# Designing a Minibinder Against a Cyanovirin-N Domain Protein

The target is a Cyanovirin-N domain-containing protein from the fungus *Trichosporon asahii* var. *asahii*; the sequence shown may be only one domain of it. Proteins of the cyanovirin-N family are best known for binding sugars. The binder is a 65-residue minibinder: a proline-rich leading loop followed by two helices.

Target sequence: MKYTLALFALTGALAAPSERRQQPNGGGSVIPSTIRLEGTNLCVHAHQFISEVVDSVNLQMCQVTVEDNDKNGAPNAPDQGWISTEQGTEQASYPGWCLGVTGNGQAAIAQCGVESDEIRSSDIVFNGQNLCMAGTRECFAVRQYDDTAGNLFLTDDTGIFANFVFPYLVK

Starting design: MPKPSPKPPKNPALMLRASIHIAEQVEAGVPPDDVDVSQFIDPDDPEEYGERLLLMIDRYKRALR

Computed backbone of the complex, before any changes:
Amino acid sequence: MKYTLALFALTGALAAPSERRQQPNGGGSVIPSTIRLEGTNLCVHAHQFISEVVDSVNLQMCQVTVEDNDKNGAPNAPDQGWISTEQGTEQASYPGWCLGVTGNGQAAIAQCGVESDEIRSSDIVFNGQNLCMAGTRECFAVRQYDDTAGNLFLTDDTGIFANFVFPYLVK
Amino acid sequence: MPKPSPKPPKNPALMLRASIHIAEQVEAGVPPDDVDVSQFIDPDDPEEYGERLLLMIDRYKRALR
């Protein structure tokens, strides 16, 4: 039974046509897509959430092909679908949950915009092909990875920043 | 802004389908508040899913500015 969303009238009246978000550096996408480590079949993956704050994010084998992702987004990869804008990188299946980073630099899933002792930031954005903590020069790098998995950590060492492929799908 | 839901949904595939549907409708020119999301309410927990779908609509309203 649906009660809430279809009953809301537009309160803000956002009738104006939106700008298209087809910008390779720092642009946004409204269609969910995988975030793939360039040159690999590893995708940013949100693991099953047991707690609100310190659930892990790492790299796992992509659950959709590049071709299917480019055509349809991430329709069969619910833990690997992301929407990324200037306001952060939100998990497509978990509204209100964003890619974040812990105080010791590890990638984590975090409530968007909610302060926490464990989460240093939930405002991770693309800068070109790099995923970076907004307002800083720190971006994710990858360690301990092979064909099946890898770990993400935040660093200020630009020489090791990871390059990701994130298509900005617009109709 | 109210705080986000305290836990992710137990059926994330349903939420992913909702996200894609809203995105497709928005790209076709439907305002986010007018998108019919009733098909994405899990009947086992309709109040929780209603709240999550509101957060999802709000996500797209922010993305459109």

The site on the target combines loops with the edges of strands. One loop stretch runs from Gly28 to Pro32, another from Ala74 to Pro78, and a third from Ala92 to Gly96. Strand residues Ile83, Glu90, Gln91 and Trp97 lie among them. Much of this surface is apolar and rich in proline, with Glu90 supplying a negative charge.

In the starting design, the binder's loop met the target's Tyr94, Gly96 and Trp97. Its first helix lay against Ile31, Pro32, Pro75, Pro78 and Ser93, and its second reached Val30, Ile83, Glu90, Ala92 and Pro95. All structures and outcomes here are computed: they describe predicted changes in binding, and nothing was measured.

1. The first candidate carried two swaps in helix 1, glutamate in place of Ser19 and isoleucine in place of Ala23. Ser19 had only grazed the target's Pro32, Ile83 and Ala92, while Ala23 sat against Ile31. The candidate came out far behind the starting design in the prediction, and neither swap was kept. The model gave no trustworthy placement, so the new contacts cannot be read. A charged glutamate facing mostly apolar residues may have been a poor match, but the isoleucine's share is unknown.

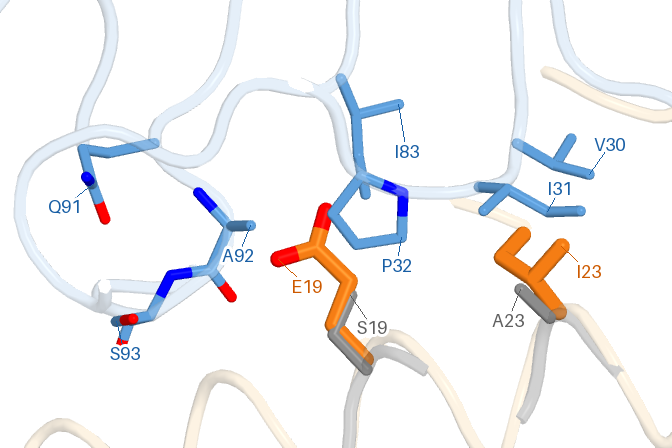
Glutamate in place of Ser19 and isoleucine in place of Ala23, laid onto the earlier design's pose, with the old side chains gray, the new ones orange and target residues, including Ile31, Pro32, Ile83 and Ala92, blue. The close-ups each come from a single predicted structure, whose polar contacts are dashed; the text follows the consensus of the predictions, so the two can differ.

2. Next came a single swap, leucine in place of Met15. This helix 1 residue had rested against the target's Ser93. The candidate scored far below the best design so far, still the starting one, which went forward unchanged. Its predicted pose was too uncertain to show what Leu15 would touch. Both side chains are apolar and similar in size, so simple chemistry does not explain the result.

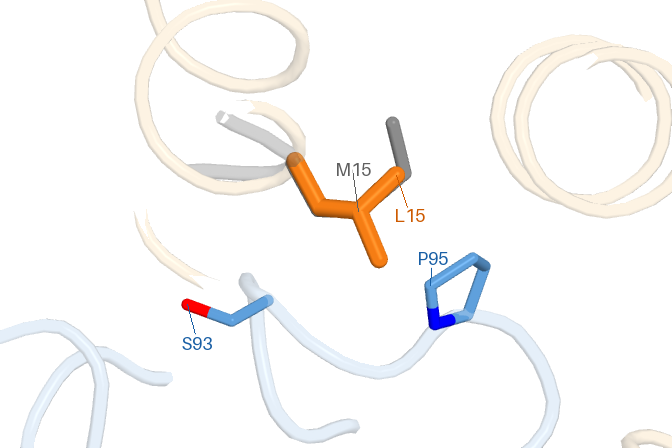
Leucine in place of Met15, laid onto the earlier design's pose, near the target's Ser93 and Pro95.

3. This candidate had tyrosine in place of Ala23, the small residue lying against the target's Ile31. The modelled interaction got much weaker, and Ala23 stayed. No reliable arrangement emerged for the new side chain. Tyrosine is far larger than alanine, so a lack of room near Ile31 is a plausible reason.

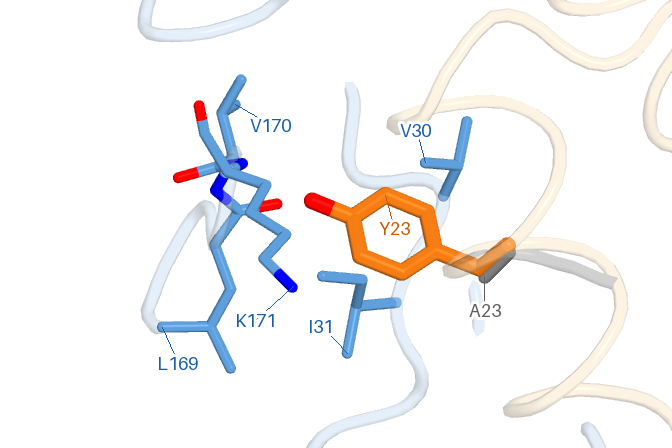
Tyrosine in place of Ala23, laid onto the earlier design's pose, near the target's Val30, Ile31 and Leu169.

4. Here alanine stood in place of Ser19, whose contact with the target's Pro32, Ile83 and Ala92 had been marginal. The candidate came out ahead in the prediction, and Ala19 was carried forward. The new residue sat firmly against Ala92. The binder also shifted: Pro4 gained contact with the target's Gln111, while Ile20 lost Pro75. Removing serine's polar hydroxyl probably suited these apolar neighbors.

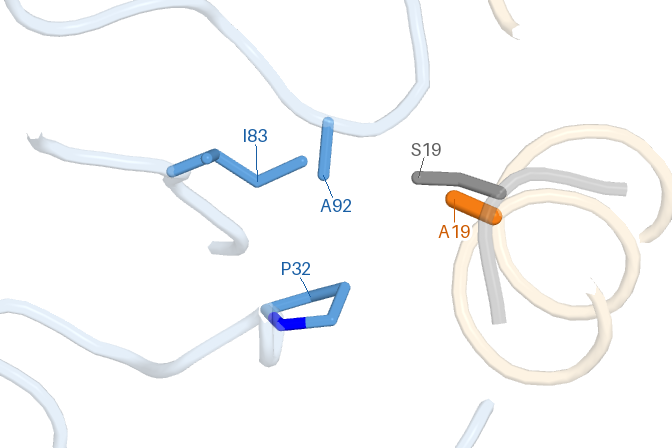
Alanine in place of Ser19, with the target's Pro32, Ile83 and Ala92.

5. Two swaps came together, methionine in place of Ile20 in helix 1 and proline in place of Leu55 in helix 2. In the best design so far, Ile20 touched the target's Pro32 and Gly73, and Leu55 lay against Pro95. The candidate fell far behind in the prediction, and both original residues remained. Its placement was not dependable enough to read contacts from. Proline tends to disrupt helices, which may have mattered at position 55, though the pair leaves the methionine's effect unresolved.

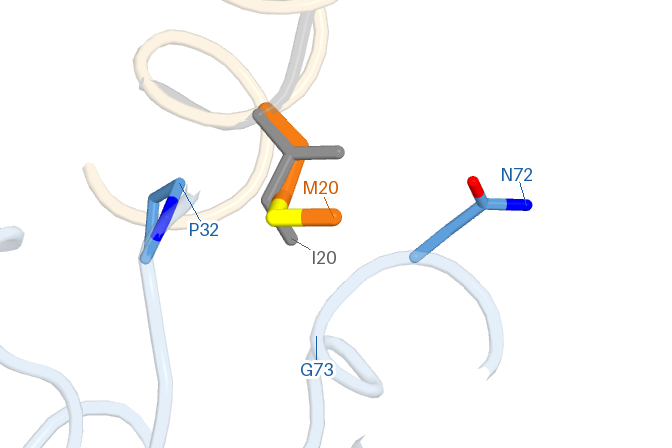
Methionine in place of Ile20, laid onto the earlier design's pose, near the target's Pro32, Asn72 and Gly73.

6. Position 15 was changed again, this time with tryptophan in place of Met15, the residue resting on the target's Ser93. The prediction put this candidate far below the best design so far, and Met15 was retained. Once more the modelled position was unreliable. Tryptophan's bulk could be a problem here, but size would not account for the similar result with leucine.

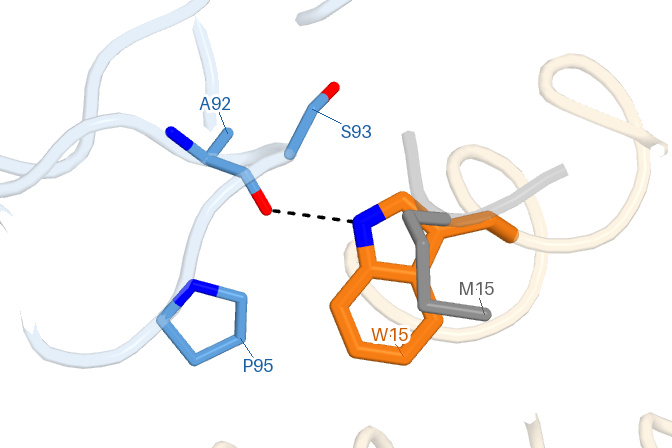
Tryptophan in place of Met15, near the target's Ala92, Ser93 and Pro95.

7. This candidate paired phenylalanine in place of Ala13 with histidine in place of Arg59. Ala13 had only brushed the target's Pro78. Arg59 did much more: it lay against Ile83, Glu90 and Ala92, formed a salt bridge with Glu90, and used its side chain to hydrogen-bond to the backbone of Gln91 and Ala92. The modelled interaction became much weaker, so neither swap went forward. The prediction did not settle on a credible pose. Histidine is shorter and usually uncharged, so it may have been a weaker partner for Glu90, but the phenylalanine could also have contributed.

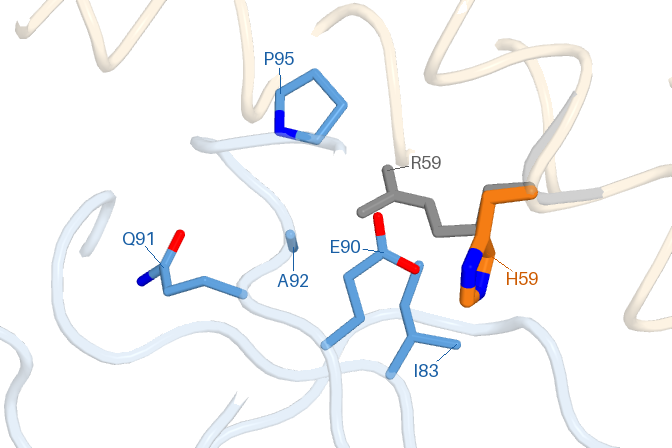
Histidine in place of Arg59, laid onto the earlier design's pose, near the target's Ile83, Glu90, Gln91, Ala92 and Pro95.

8. The next swaps were lysine in place of Ala19 and threonine in place of Tyr60. Ala19 sat against the target's Ala92. Tyr60 lay against Val30 and Ile83, and its side chain hydrogen-bonded to the backbone of Val30. The candidate came out far behind in the prediction, and the best design so far kept both of its residues. Lys19 reached Pro32 and Ile83, but Thr60 made no lasting contact. In a shifted pose, Pro6 met Trp97, the backbone of Lys7 hydrogen-bonded to Tyr94, and Ile20 met Pro75, while Pro4 lost Gly96, Trp97 and Gln111. Losing the larger, aromatic Tyr60 is a likely cost, though Lys19 cannot be cleared.

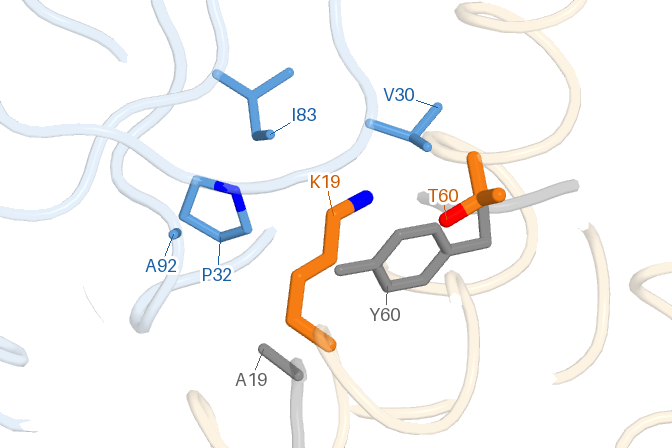
Lysine in place of Ala19 and threonine in place of Tyr60, with the target's Val30, Pro32, Ile83 and Ala92.

9. Two more helix 1 swaps followed, alanine in place of Leu16 and glutamine in place of Glu27. Leu16 touched three target prolines, Pro32, Pro75 and Pro78; Glu27 lay against Val30 and Ile31. The candidate scored far lower in the prediction, and both swaps were dropped. No contacts could be assigned with confidence. Alanine offers much less apolar surface than leucine, a probable handicap beside the prolines, but the effect of Gln27 was not separated.

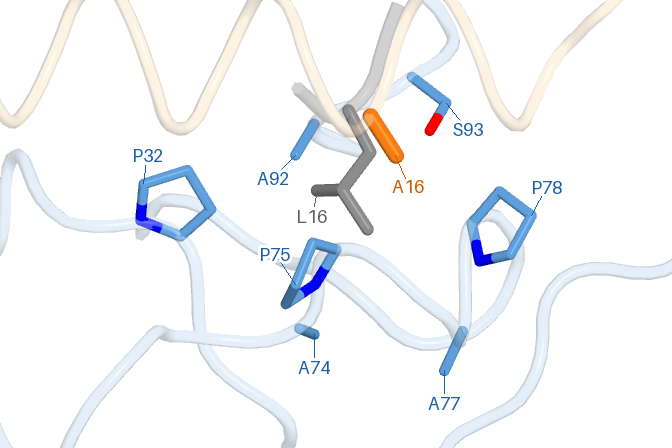
Alanine in place of Leu16, near target residues including Pro32, Pro75, Pro78 and Ser93.

10. This candidate had lysine in place of Pro6 in the loop and leucine in place of Ala63 in helix 2. Both old residues were peripheral: Pro6 was only just within reach of the target's Phe49, Ile50 and Trp97, and Ala63 of Val30, Thr85 and Gln87. The prediction placed the candidate above the best design so far, and both swaps were carried forward. Lys6 now lay against Trp97 and Leu63 against Thr85, while Leu16 gained Asn76. The larger side chains probably helped by extending the contact surface, although their separate shares are unknown.

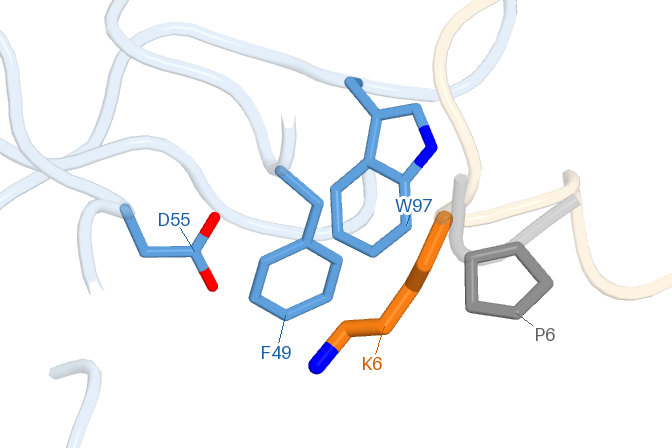
Lysine in place of Pro6, with the old binder laid onto the new pose, near the target's Phe49, Asp55 and Trp97.

11. Tyrosine now stood in place of Ala19, which had been resting on the target's Ala92. The candidate came out behind in the prediction, plainly but not by a large margin, and Ala19 stayed. Tyr19 did touch Pro32, Ile83 and Ala92, yet the binder moved. Pro12 and Ala23 gained backbone hydrogen bonds to Ser93 and Ser29, and Met15 met Pro95; Lys6 lost Trp97, and Leu16 lost Asn76 and Ala77. Tyrosine's bulk may have forced this shift, at a cost to contacts elsewhere.

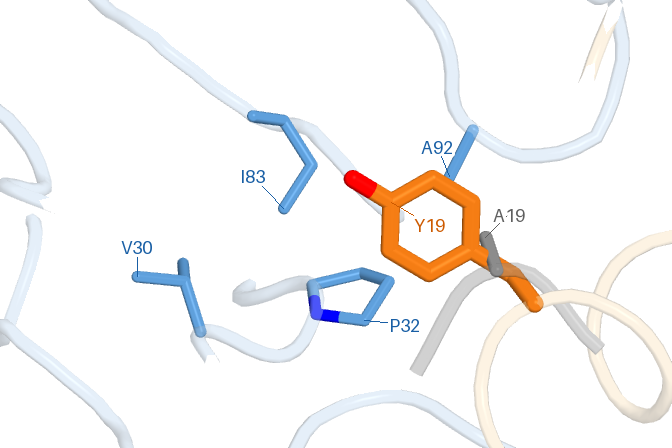
Tyrosine in place of Ala19, with the target's Val30, Pro32, Ile83 and Ala92.

12. Alanine in place of Arg17 was combined with isoleucine in place of Arg59. Arg17 had no steady contact with the target. Arg59 held its salt bridge with Glu90 and its side-chain hydrogen bonds to the backbone of Gln91 and Ala92, and also lay against Ile83, Glu90, Ala92 and Pro95. The modelled interaction got weaker, and both arginines were retained. Ile59 still touched Ile83, Glu90 and Pro95, but the salt bridge and hydrogen bonds were gone. Glu27 gained hydrogen bonds to Ser29 and to the backbone of Val30, while Leu16 lost Asn76. An uncharged isoleucine cannot pair with Glu90, the likeliest reason for the drop, though Arg17 changed too.

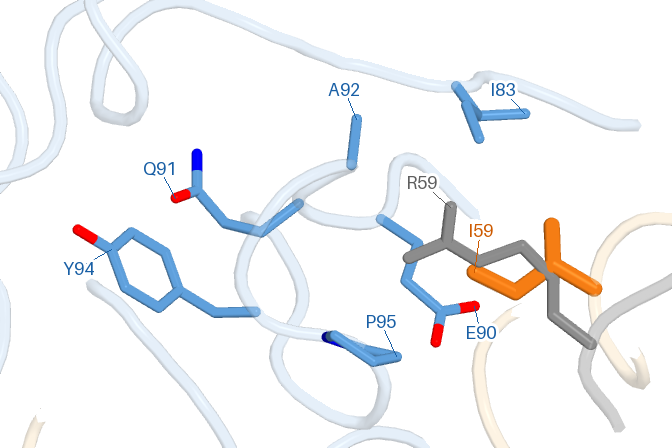
Isoleucine in place of Arg59, near target residues including Ile83, Glu90, Gln91 and Ala92.

13. Arginine in place of Ile20 came with glycine in place of Ala23. Ile20 lay against the target's Pro32, and Ala23 against Ile31. The candidate came out ahead in the prediction, so Arg20 and Gly23 both joined the best design so far. The side chain of Arg20 hydrogen-bonded to the backbone of Pro75, while Gly23 only skimmed Val30 and Ile31. Nearby, Glu24 gained Ile31 and Leu63 gained Val30, though Leu16 lost Ala77. Arginine's polar reach may have helped, but the two swaps were not tested apart.

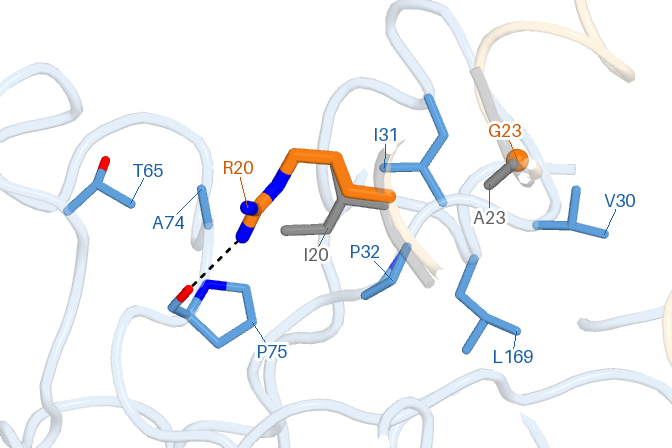
Arginine in place of Ile20 and glycine in place of Ala23, near target residues including Val30, Ile31, Pro32 and Pro75.

14. The swaps here were leucine in place of Ile22 and asparagine in place of Glu51. Neither old residue made steady contact with the target. The candidate scored above the best design so far in the prediction, and both swaps were carried forward. Leu22 and Asn51 also stayed clear of the target. The changes appeared elsewhere: Lys6 met Val53 and Val54 and formed a backbone-to-backbone hydrogen bond with Val54, while Pro9 lost Tyr94. How two residues away from the interface would bring this about is not explained by the contacts.

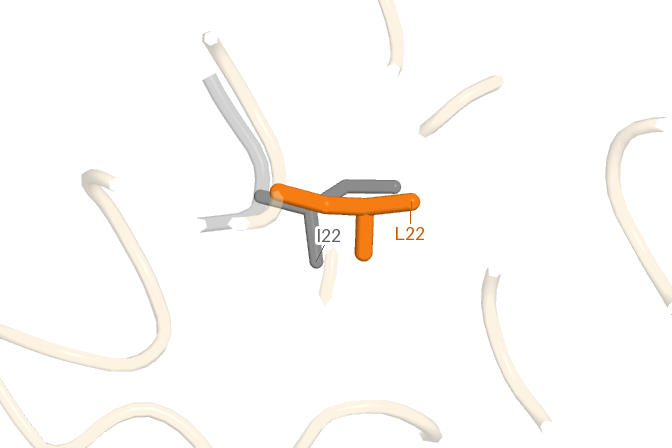
Leucine in place of Ile22, with no target residue close enough to be drawn.

15. Methionine in place of Leu16 was joined by histidine in place of Leu55. Leu16 touched the target's Pro32, Pro75, Asn76 and Pro78, and Leu55 lay against Pro95. The candidate fell far behind in the prediction, and both leucines stayed. Yet Met16 still met Pro32, Pro75 and Pro78, adding Ala74 and Ala92, and His55 kept Pro95. Pro4 gained a backbone hydrogen bond to Trp97, and Pro9 met Tyr94. Lys6 lost Val54 and Ile109, and the side chain of Arg20 hydrogen-bonded to the backbone of Asn72 instead of Pro75. These mixed changes do not account for so large a drop.

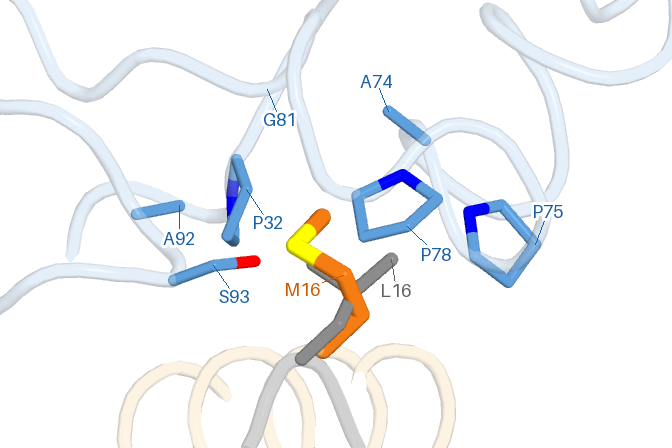
Methionine in place of Leu16, near target residues including Pro32, Ala74, Pro75 and Pro78.

16. Alanine in place of Gly23 was paired with glycine in place of Val26. Both old residues made only marginal contact, Gly23 with the target's Val30 and Ile31, and Val26 with Val30. The modelled interaction became much weaker, and neither swap was kept. Neither new residue held a steady contact. The pose shifted: Pro9 met Tyr94, Ala13 met Pro75 and Arg52 met Pro95, but Lys6 lost Val53 and Val54, including the backbone hydrogen bond. Glycine makes helices more flexible, so Gly26 may have contributed, though the pair was not separated.

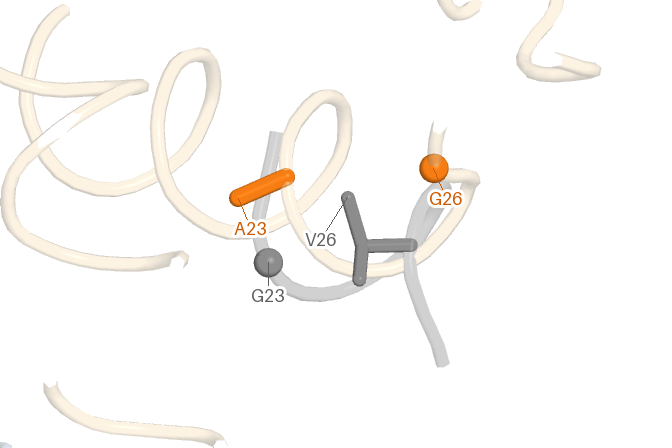
Alanine in place of Gly23 and glycine in place of Val26, with the old binder laid onto the new pose and no target residue close enough to be drawn.

The overall best was the fourteenth candidate, predicted to bind far better than the starting design. It combined Lys6, Ala19, Arg20, Leu22, Gly23, Asn51 and Leu63.

Final design: MPKPSKKPPKNPALMLRAARHLGEQVEAGVPPDDVDVSQFIDPDDPEEYGNRLLLMIDRYKRLLR

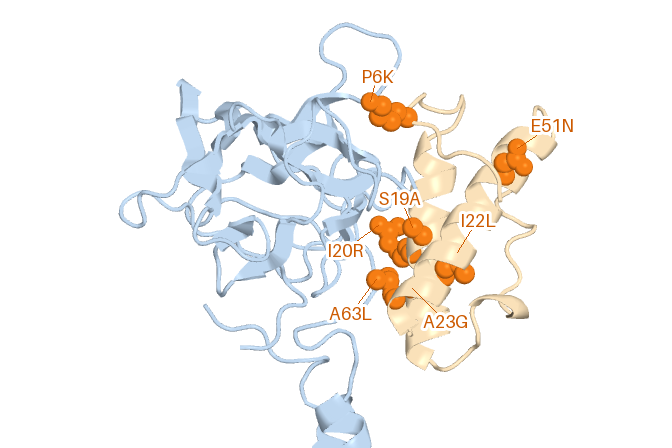
The whole final complex, with the target pale blue, the binder pale orange and the side chains that differ from the starting design shown as orange spheres.

What the predictions favor is a binder that covers the target's apolar, proline-rich loops and also answers the charge of Glu90. In helix 1, Leu16 sat among Pro32, Pro75 and Pro78. Alanine and methionine there both fell far behind, though each came with another swap. Met15, beside Ser93, has firmer support, since leucine and tryptophan each fell far behind alone.

Position 19 favored a small, apolar residue. Alanine beat serine as a single swap, and tyrosine alone came out behind; glutamate and lysine also did poorly, but in pairs. At position 23, tyrosine alone was heavily disfavored near Ile31, so bulk looks risky. Whether glycine is better than alanine remains open, because both comparisons involved a second swap. Arg20 is a promising polar contact with the backbone of Pro75, with the same reservation.

In helix 2, the predictions favored a long, positively charged side chain at position 59, facing Glu90, and an aromatic one at position 60, beside Val30 and Ile83. Leu55 against Pro95 also appears worth keeping. The evidence for all three comes from paired swaps. At the edges, Lys6 near Trp97, Val53 and Val54, and Leu63 near Val30 and Thr85, suggest that larger side chains can extend the interface.

The main things to avoid are bulk at positions 19 and 23, loss of charge at position 59, and proline within the helices, the last resting on one paired swap and general chemistry. Contacts alone are an incomplete guide: some candidates kept or gained them and still fell behind, while the swaps at positions 22 and 51 came out ahead without touching the target.